Fitting a minibinder to the arsenical resistance operon repressor

How does a small protein grip a surface that mixes charged and greasy side chains? Our site on the arsenical resistance operon repressor spans a helix and neighbouring strands, where lysines and arginines sit among valines, prolines and a few acids. A binder has to cover the nonpolar parts while compensating any polar group that it takes away from water.

Here is the target: MPDPIMEAMMLLTPLQLFKNLSDETRLGIVLLLKEMGELCVCDLCTALDEPQPKISRHLAMLRECGLLLDRKQGKWVHYRLSPHIPSWSAQVIEQAWLSQQDNIQVIARKLTVANGATRSKTICL

And here is the starting minibinder, 94 residues long: HLKGIFAEPFKARYKFFKENPDADFEEFEAAFDEFYDEDDAGSADFVYYLFMDYQEKRDKITSDEDLLNFMKSYIREMVDDDEEDFEFYVSLLQ

A model of the two together, with the target as the first chain:
Amino acid sequence: MPDPIMEAMMLLTPLQLFKNLSDETRLGIVLLLKEMGELCVCDLCTALDEPQPKISRHLAMLRECGLLLDRKQGKWVHYRLSPHIPSWSAQVIEQAWLSQQDNIQVIARKLTVANGATRSKTICL
Amino acid sequence: HLKGIFAEPFKARYKFFKENPDADFEEFEAAFDEFYDEDDAGSADFVYYLFMDYQEKRDKITSDEDLLNFMKSYIREMVDDDEEDFEFYVSLLQ
């Protein structure tokens, strides 16, 4: 059976990365997860001011291409950037994040204020 | 291919709402445990939030037409302005 890490490395090409990030919502999700670490759907909806059906569809796309991992904790699902993406991919995301730090910080503060939580932690209802 | 990523879960939930309009979340979740892959938590999110939206609007869903319109409205929000995907998902509600 193919190694899942080996299979993920073979699937994520530059074309696939750029096609997936060529969407304002998907890019926003990726950069927020880079900034915050781990978030639930409701956090992403609040931060990006988008309806949950739209956010859920984009999360599924990002997971399918190997950019995100999810985990279920009780009835809540948490999303984070995959630690298994190639280093060139992680560097592209890092540079995009650096170019948008002011905007991302403003968006991230919305979650901290709304939830009353620390900056590194979010609460999904 | 990402076009139909929620096709089977979406069809199954539409049928469930038609047949079980007053089911609670535990009944709803239990009916679809066989569709959950424990490694595919994204489908669980979709199912959970679809149910929550349905339950919030339940008192206004009193006919098959109301249910169909609810599902179409959910599809519109899910796909936004992607008309090709909108028509695809709507075709599943036959």
């Amino acid at each position: 059976m193919p190694d899942p890490i080996m299979e993920a490395m073979m699937l994520l090409t530059p074309l696939q990365l750029f096609k997936n990030l060529s969407d304002e919502t998907r890019l926003g999700i990726v950069l927020l997860l880079k900034e915050m670490g781990e978030l639930c759907v409701c956090d992403l909806c609040t931060a990006l001011d988008e309806p949950q059906p739209k956010i859920s569809r984009h999360l599924a796309m990002l997971r399918e291409c190997g950019l995100l991992l999810d985990r279920k904790q009780g009835k809540w699902v948490h999303y984070r950037l995959s630690p298994h993406i190639p280093s060139w991919s992680a560097q592209v995301i890092e540079q995009a994040w650096l170019s948008q730090q002011d905007n991302i910080q403003v968006i991230a503060r919305k979650l901290t204020v709304a939830n009353g939580a620390t900056r590194s932690k979010t609460i999904c209802l | 291919h990402l076009k139909g990523i929620f096709a089977e879960p979406f069809k199954a939930r539409y049928k469930f709402f038609k047949e079980n309009p007053d089911a609670d979340f535990e009944e709803f979740e239990a009916a679809f445990d066989e569709f959950y892959d424990e490694d595919d938590a994204g489908s669980a999110d979709f199912v959970y939030y679809l149910f929550m939206d349905y339950q919030e609007k339940r008192d206004k869903i009193t006919s098959d037409e109301d249910l169909l319109n609810f599902m179409k409205s959910y599809i519109r929000e899910m796909v936004d302005d992607d008309e090709e995907d909108f028509e695809f998902y709507v075709s599943l509600l036959q």

At the start, the binder's third helix lies against the target's strands, while its fourth helix and N-terminal segment meet the target helix running through Pro53, Arg57 and Ala60. Binder aspartates pair with target Lys54, Arg57 and Arg63. Each design mutates the best one so far, which we call the baseline. Every structure and every gain, loss or tie is computed rather than measured.

Design 1. We begin with Phe6 to Met, in the binder's first helix, and predicted affinity is about flat. The ring lies against target Ser56, Arg57 and Ala60, whereas methionine reaches only Arg57. That broader coverage seems dispensable here, but a tie leaves the starting design as the baseline.

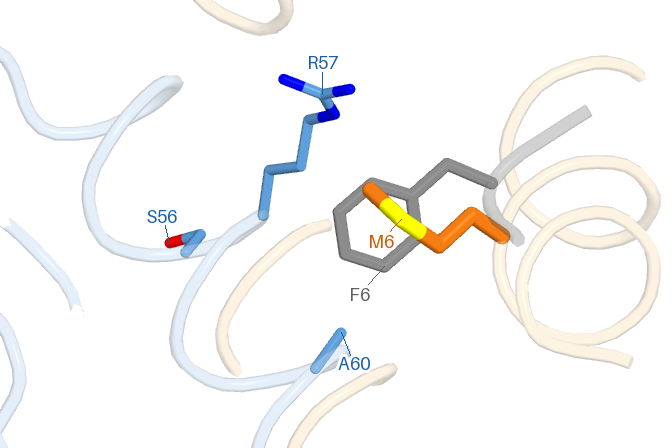
Phe6 to Met, with the old side chain gray, the new one orange, and target Ser56, Arg57 and Ala60 blue. In every panel, a dashed line is a polar contact in that particular model; the text goes by what most predictions agree on, which may be fewer bonds.

Design 2. Against the baseline, Ile5 to Trp keeps predicted affinity roughly level. From this binder loop, either side chain rests on target Ala60. The larger ring finds no new partner, and nearby contacts with target Ser56 and Glu64 drop away. We keep isoleucine.

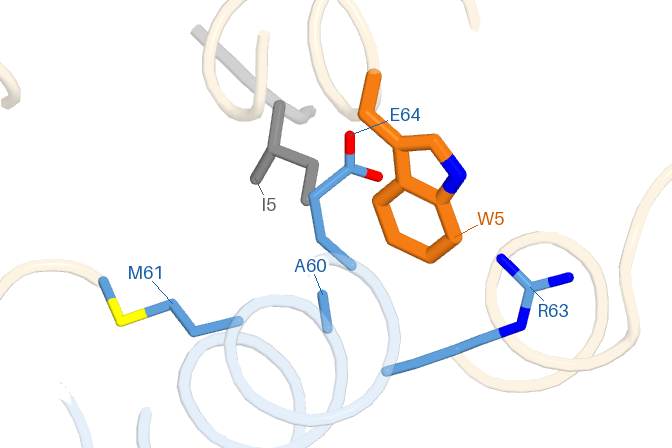
Ile5 to Trp, beside target Ala60, Met61, Arg63 and Glu64.

Design 3. The Ala44 to Leu variant shows essentially unchanged binding in the prediction. This third-helix alanine has no stable partner, and leucine reaches target Lys72. Meanwhile binder Ile5 leaves target Ala60 and binder Phe6 leaves target Ser56, perhaps offsetting the gain. Alanine stays.

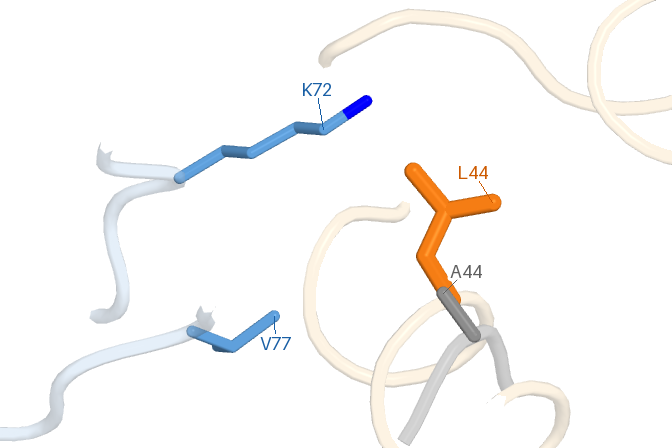
Ala44 to Leu, with target Lys72 and Val77.

Design 4. After Asp80 to Val, modelled binding is far worse than the baseline's. The aspartate, in the loop after the binder's fourth helix, forms a salt bridge with target Lys54, which valine cannot do. The variant cannot be placed reliably on the target, so blaming the lost charge is an inference. We keep Asp80.

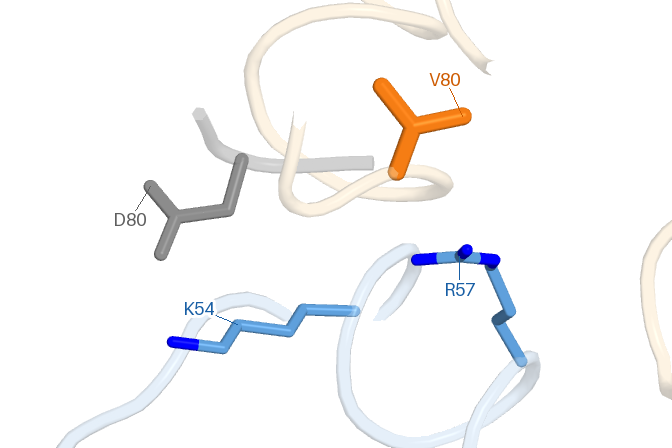
Asp80 to Val, laid onto the baseline's pose, near target Lys54 and Arg57.

Design 5. Next come Asp45 to Glu and Glu77 to Gln, and predicted affinity goes up. In the third helix, Glu45 keeps the contacts with target Val41 and Val77 and the hydrogen bond to Tyr79, and its longer side chain adds a hydrogen bond to the Val77 backbone. In the fourth helix, Gln77 still meets target Pro51 and Pro53. Binder Gly42 loses its backbone hydrogen bond to target Asp70. The extra reach may help, but neither mutation is tested alone. Both enter the baseline.

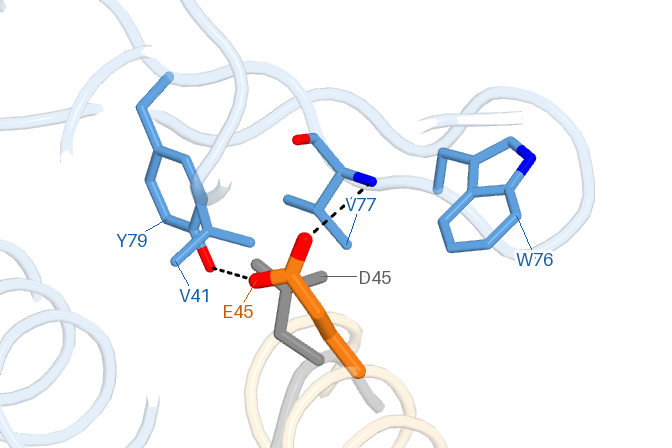
Asp45 to Glu, among target Val41, Trp76, Val77 and Tyr79.

Design 6. Relative to this new baseline, Ile5 to Glu with Ala41 to Glu sharply lowers predicted affinity. Binder position 5 gives up target Ala60 and Met61. Position 41, at the start of the third helix, keeps target Lys72 but loses Val77. Carboxylates probably suit these nonpolar contacts poorly, though we cannot divide the blame. Neither is kept.

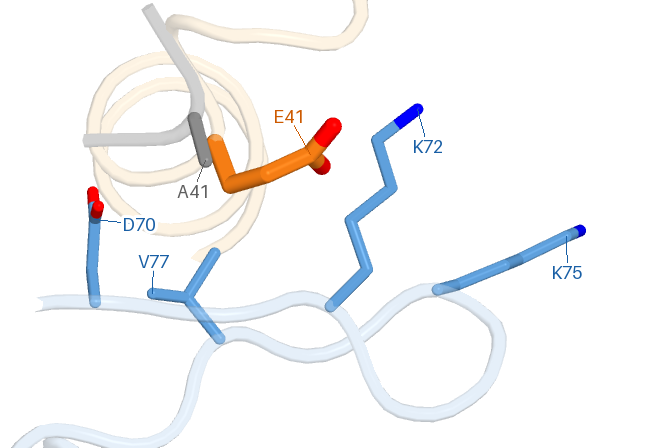
Ala41 to Glu, with target Asp70, Lys72, Lys75 and Val77.

Design 7. The Gly42 to Lys variant shows reduced predicted binding. This third-helix glycine only grazes target Asp70 and Tyr79, and lysine merely brushes target Arg63. It plausibly brings like charges together with little packing in return. The baseline stands.

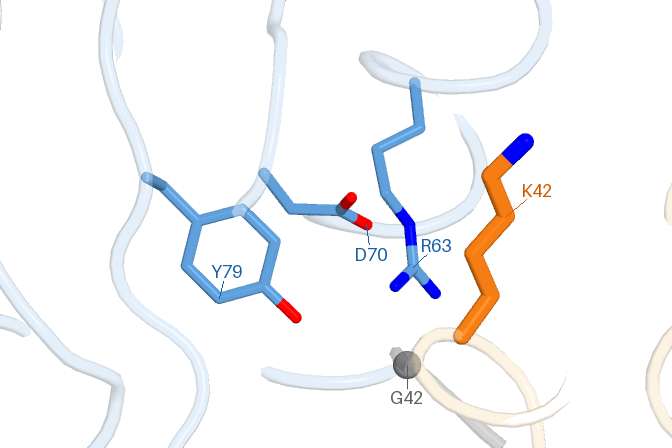
Gly42 to Lys, near target Arg63, Asp70 and Tyr79.

Design 8. With Ala41 to His and Met78 to Glu, computed binding falls far below the baseline. Binder Ala41 fits against target Lys72 and Val77, and Met78, in the fourth helix, against target Pro53 and Arg57. Crowding at the first site or charge at the second could be responsible, but there is no trustworthy model of this complex to tell us. We drop both.

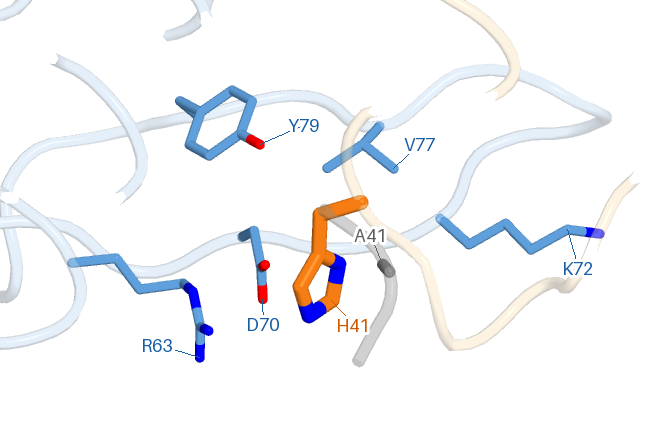
Ala41 to His, with target Arg63, Asp70, Lys72, Val77 and Tyr79.

Design 9. For Gln77 to Ala, predicted affinity is down. Alanine still touches target Pro51 and Pro53, and binder Leu2 replaces Ile5 against target Ala60. A shorter side chain may cover the prolines less fully, but the contacts do not clearly explain the loss. Glutamine remains.

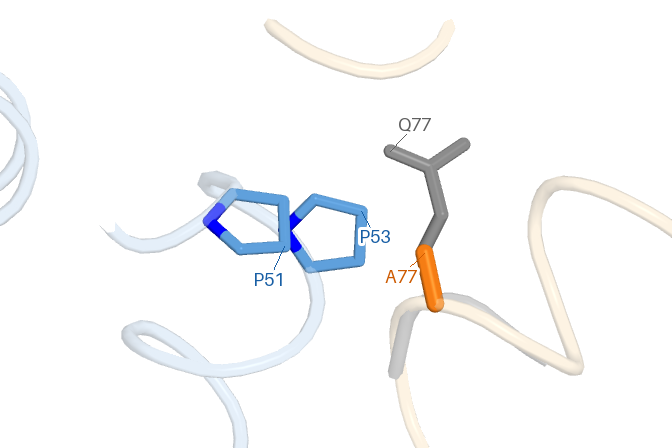
Gln77 to Ala, against target Pro51 and Pro53.

Design 10. Compared with the baseline, Glu45 to Phe greatly lowers expected affinity. The ring touches target Val41, Trp76 and Val77, but forfeits the hydrogen bonds to Tyr79 and the Val77 backbone. Binder Asp40 also comes near the like charge of target Asp70. Nonpolar contact apparently cannot replace those bonds, and we keep glutamate.

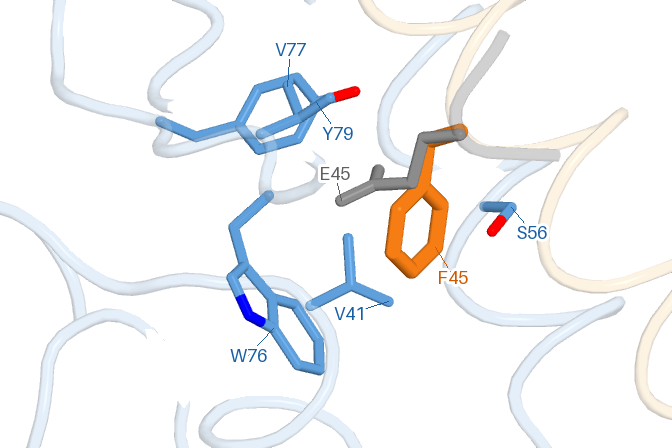
Glu45 to Phe, among target Val41, Trp76, Val77 and Tyr79.

Design 11. The variant with Phe6 to Ile and Asp85 to Glu shows weaker modelled binding. Isoleucine holds none of the ring's contacts with target Ser56, Arg57 and Ala60, while Glu85, in the fifth helix, preserves the salt bridge to target Arg57. That points toward position 6 without isolating it. Neither mutation goes forward.

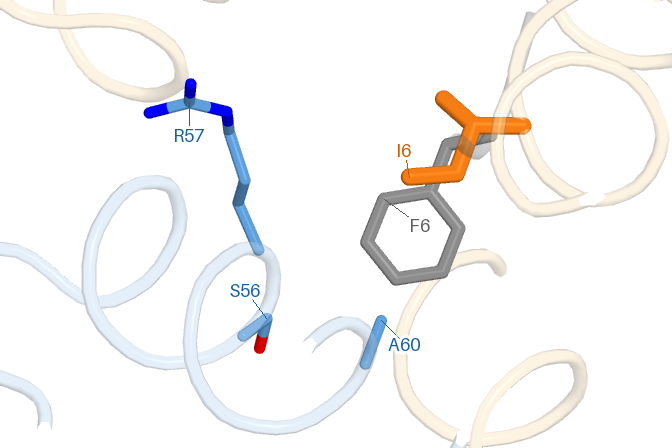
Phe6 to Ile, beside target Ser56, Arg57 and Ala60.

Design 12. After Glu45 to Asp and Met78 to Phe, predicted binding is worse than the baseline's. The shorter acid keeps its hydrogen bond to target Tyr79 but loses the one to the Val77 backbone. Phenylalanine retains target Pro53 and Arg57, and the adjacent binder backbone gains hydrogen bonds to target Lys54 and Arg57. Either the lost reach or the stiffer ring could outweigh those gains. The baseline holds.

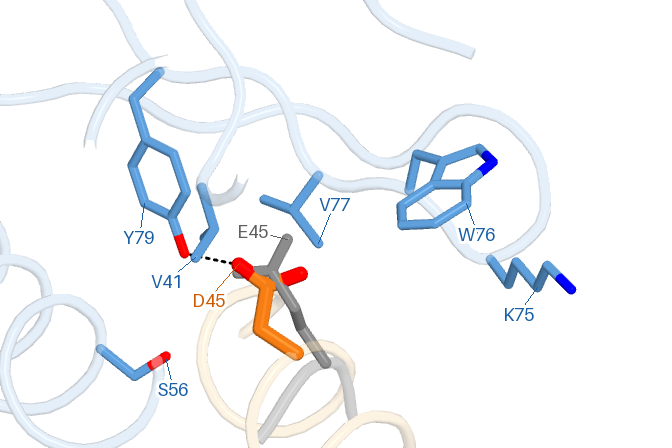
Glu45 to Asp, with target Val41, Trp76, Val77 and Tyr79.

Design 13. Now Glu45 to Trp, and computed affinity drops steeply. Tryptophan lies against target Val41 and Ser56, abandoning Val77 and Tyr79. As with phenylalanine, the likely cost is losing the carboxylate's hydrogen bonds, so Glu45 stays.

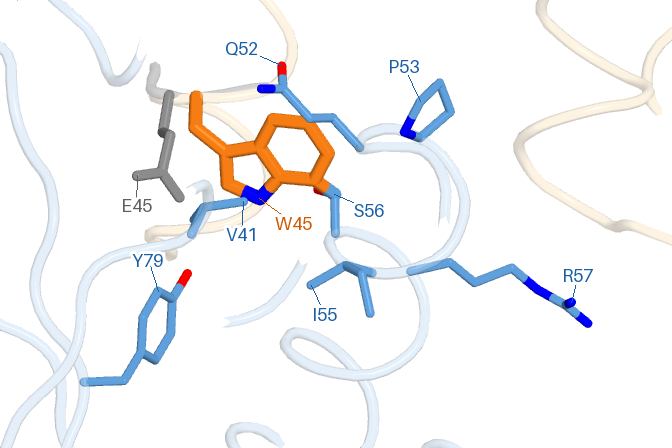
Glu45 to Trp, near target Val41, Gln52, Ser56 and Tyr79.

Design 14. Against the baseline, Gly42 to Met raises predicted affinity. Where glycine hardly reached the target, methionine settles against its Leu59, Ala60, Arg63 and Tyr79, and binder Glu45 also gains packing with Tyr79. A flexible, uncharged chain seems to fill space that charged lysine could not use. Met42 joins the baseline.

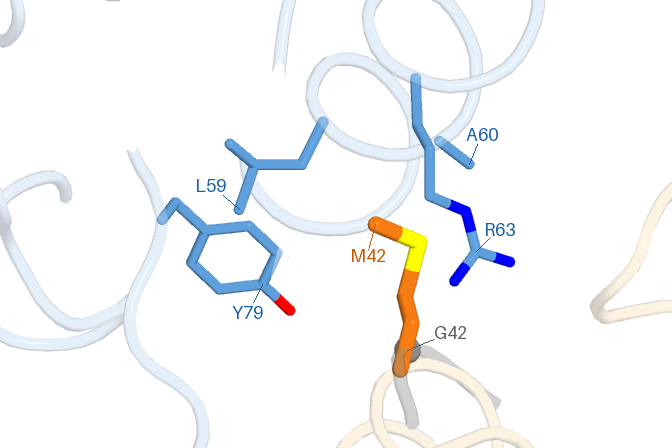
Gly42 to Met, with target Leu59, Ala60, Arg63 and Tyr79.

Design 15. The variant with Asp80 to Gln and Asp85 to Gln shows greatly reduced predicted binding. Gln80 still touches target Lys54 but forms no salt bridge, and Gln85 lets go of target Arg57. Neutral amides appear to be poor substitutes for charge here, although their separate costs are unknown. Both aspartates stay.

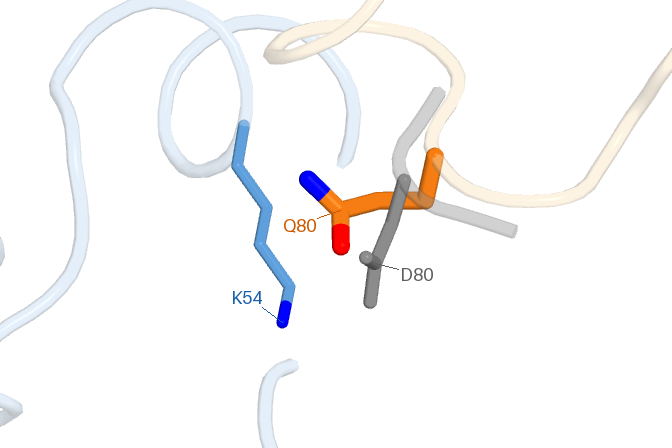
Asp80 to Gln, beside target Lys54.

Design 16. With Ala41 to Pro and Met42 to Gln, modelled binding is worse than the baseline's. Proline keeps target Val77 but loses Lys72. Glutamine gains hydrogen bonds to target Arg63 and Tyr79 but loses Leu59. Those bonds may not repay the cost of taking an amide out of water, or the proline may be responsible. We keep neither.

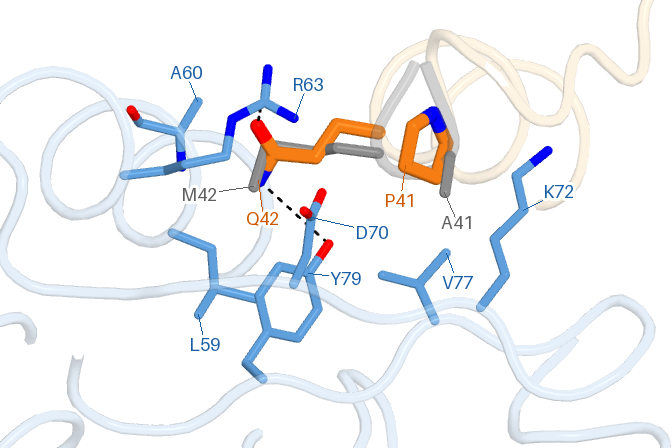
Met42 to Gln and Ala41 to Pro, among target Leu59, Arg63, Lys72, Val77 and Tyr79.

Design 17. For Glu45 to Tyr with Gln77 to Asp, predicted affinity is far down. Tyrosine touches target Val41 and Val77 but, despite its hydroxyl, makes no hydrogen bond to Tyr79. Asp77 retains the target prolines, while binder Asp40 loses its salt bridge to target Arg63. This echoes the other rings at position 45, though Asp77 may contribute. Both are discarded.

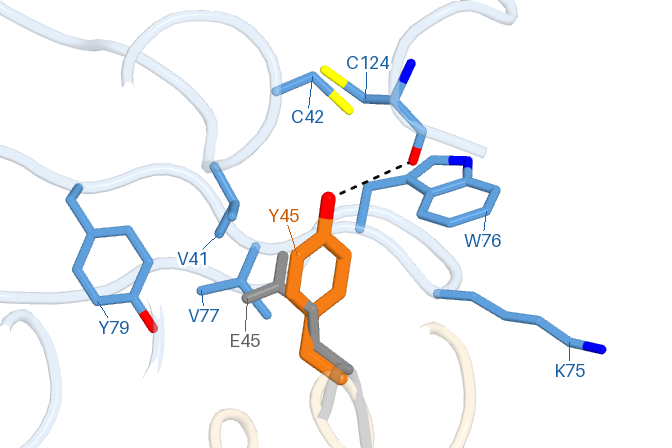
Glu45 to Tyr, with target Val41, Trp76, Val77 and Tyr79.

Design 18. Relative to the baseline, Glu45 to Pro with Gln77 to Met strongly lowers expected affinity. Proline touches target Val41 and Leu125, loses Val77 and Tyr79, and may distort the binder's third helix. Methionine keeps target Pro53 but not Pro51, and binder Tyr74 loses its hydrogen bond to target Gln52. Either mutation could be costly, and neither is kept.

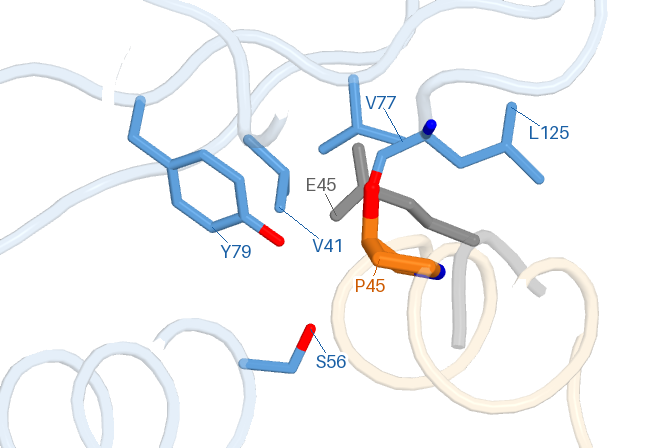
Glu45 to Pro, near target Val41, Val77, Tyr79 and Leu125.

Design 19. The variant with Tyr48 to Met and Tyr49 to Leu shows about the same predicted binding as the baseline. In the third helix, Met48 reaches target Trp76, where the baseline's Tyr48 has no lasting contact. Leu49 keeps target Gln52 and trades Val41 for Trp76. Elsewhere, binder Glu45 regains its hydrogen bond to the target Val77 backbone, while losses include the salt bridge from binder Glu29 to target Lys75. The changes seem to balance, and the tyrosines stay.

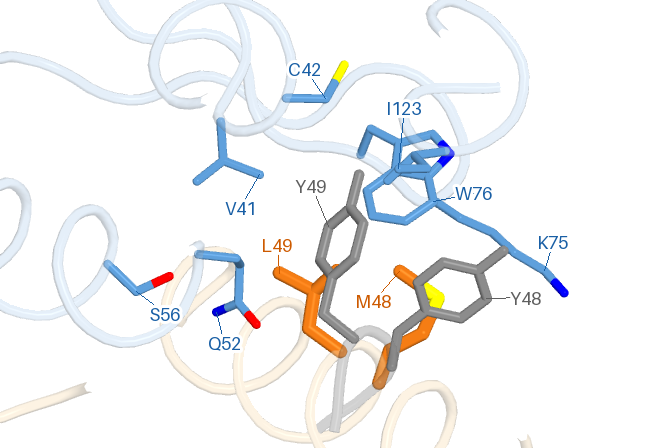
Tyr48 to Met and Tyr49 to Leu, with target Val41, Gln52, Lys75 and Trp76.

The best overall is design 14, which carries Gly42 to Met, Asp45 to Glu and Glu77 to Gln. It is predicted to bind far better than the start, with a confidently modelled interface.

Here is its sequence: HLKGIFAEPFKARYKFFKENPDADFEEFEAAFDEFYDEDDAMSAEFVYYLFMDYQEKRDKITSDEDLLNFMKSYIRQMVDDDEEDFEFYVSLLQ

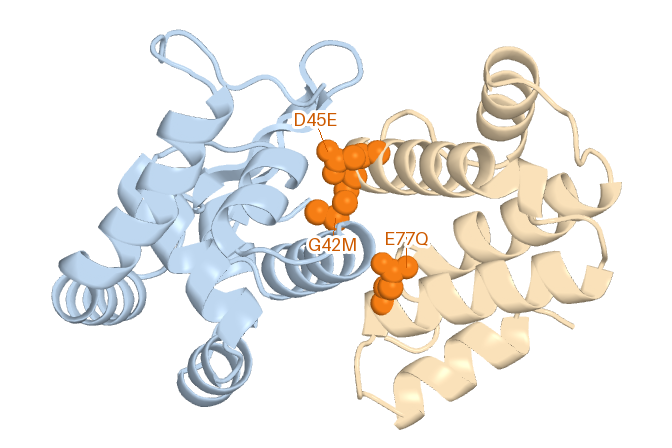
The final complex, with the target pale blue, the binder pale orange, and the mutated side chains Met42, Glu45 and Gln77 as orange spheres.

So what does this target want? The predictions favor a flexible, nonpolar side chain at binder position 42, with methionine lying against target Leu59, Ala60, Arg63 and Tyr79. At position 45 they favor an acid, probably glutamate over aspartate, that rests on target Val41 and Val77 while accepting a hydrogen bond from Tyr79. They also favor keeping the acids at binder positions 80 and 85 opposite target Lys54 and Arg57, and glutamine over alanine at position 77, beside the target prolines. Binder Ala41 and Met78 look worth keeping too, although that evidence comes only from paired mutations.

The predictions argue against aromatic rings at position 45, lysine at 42 and loss of the charge at 80. Less directly, they disfavor proline at 45 and acids at the nonpolar contacts made by positions 5, 41 and 78. Positions 5, 6, 44, 48 and 49 tolerate some hydrophobic swaps, but none of those tried improves predicted binding.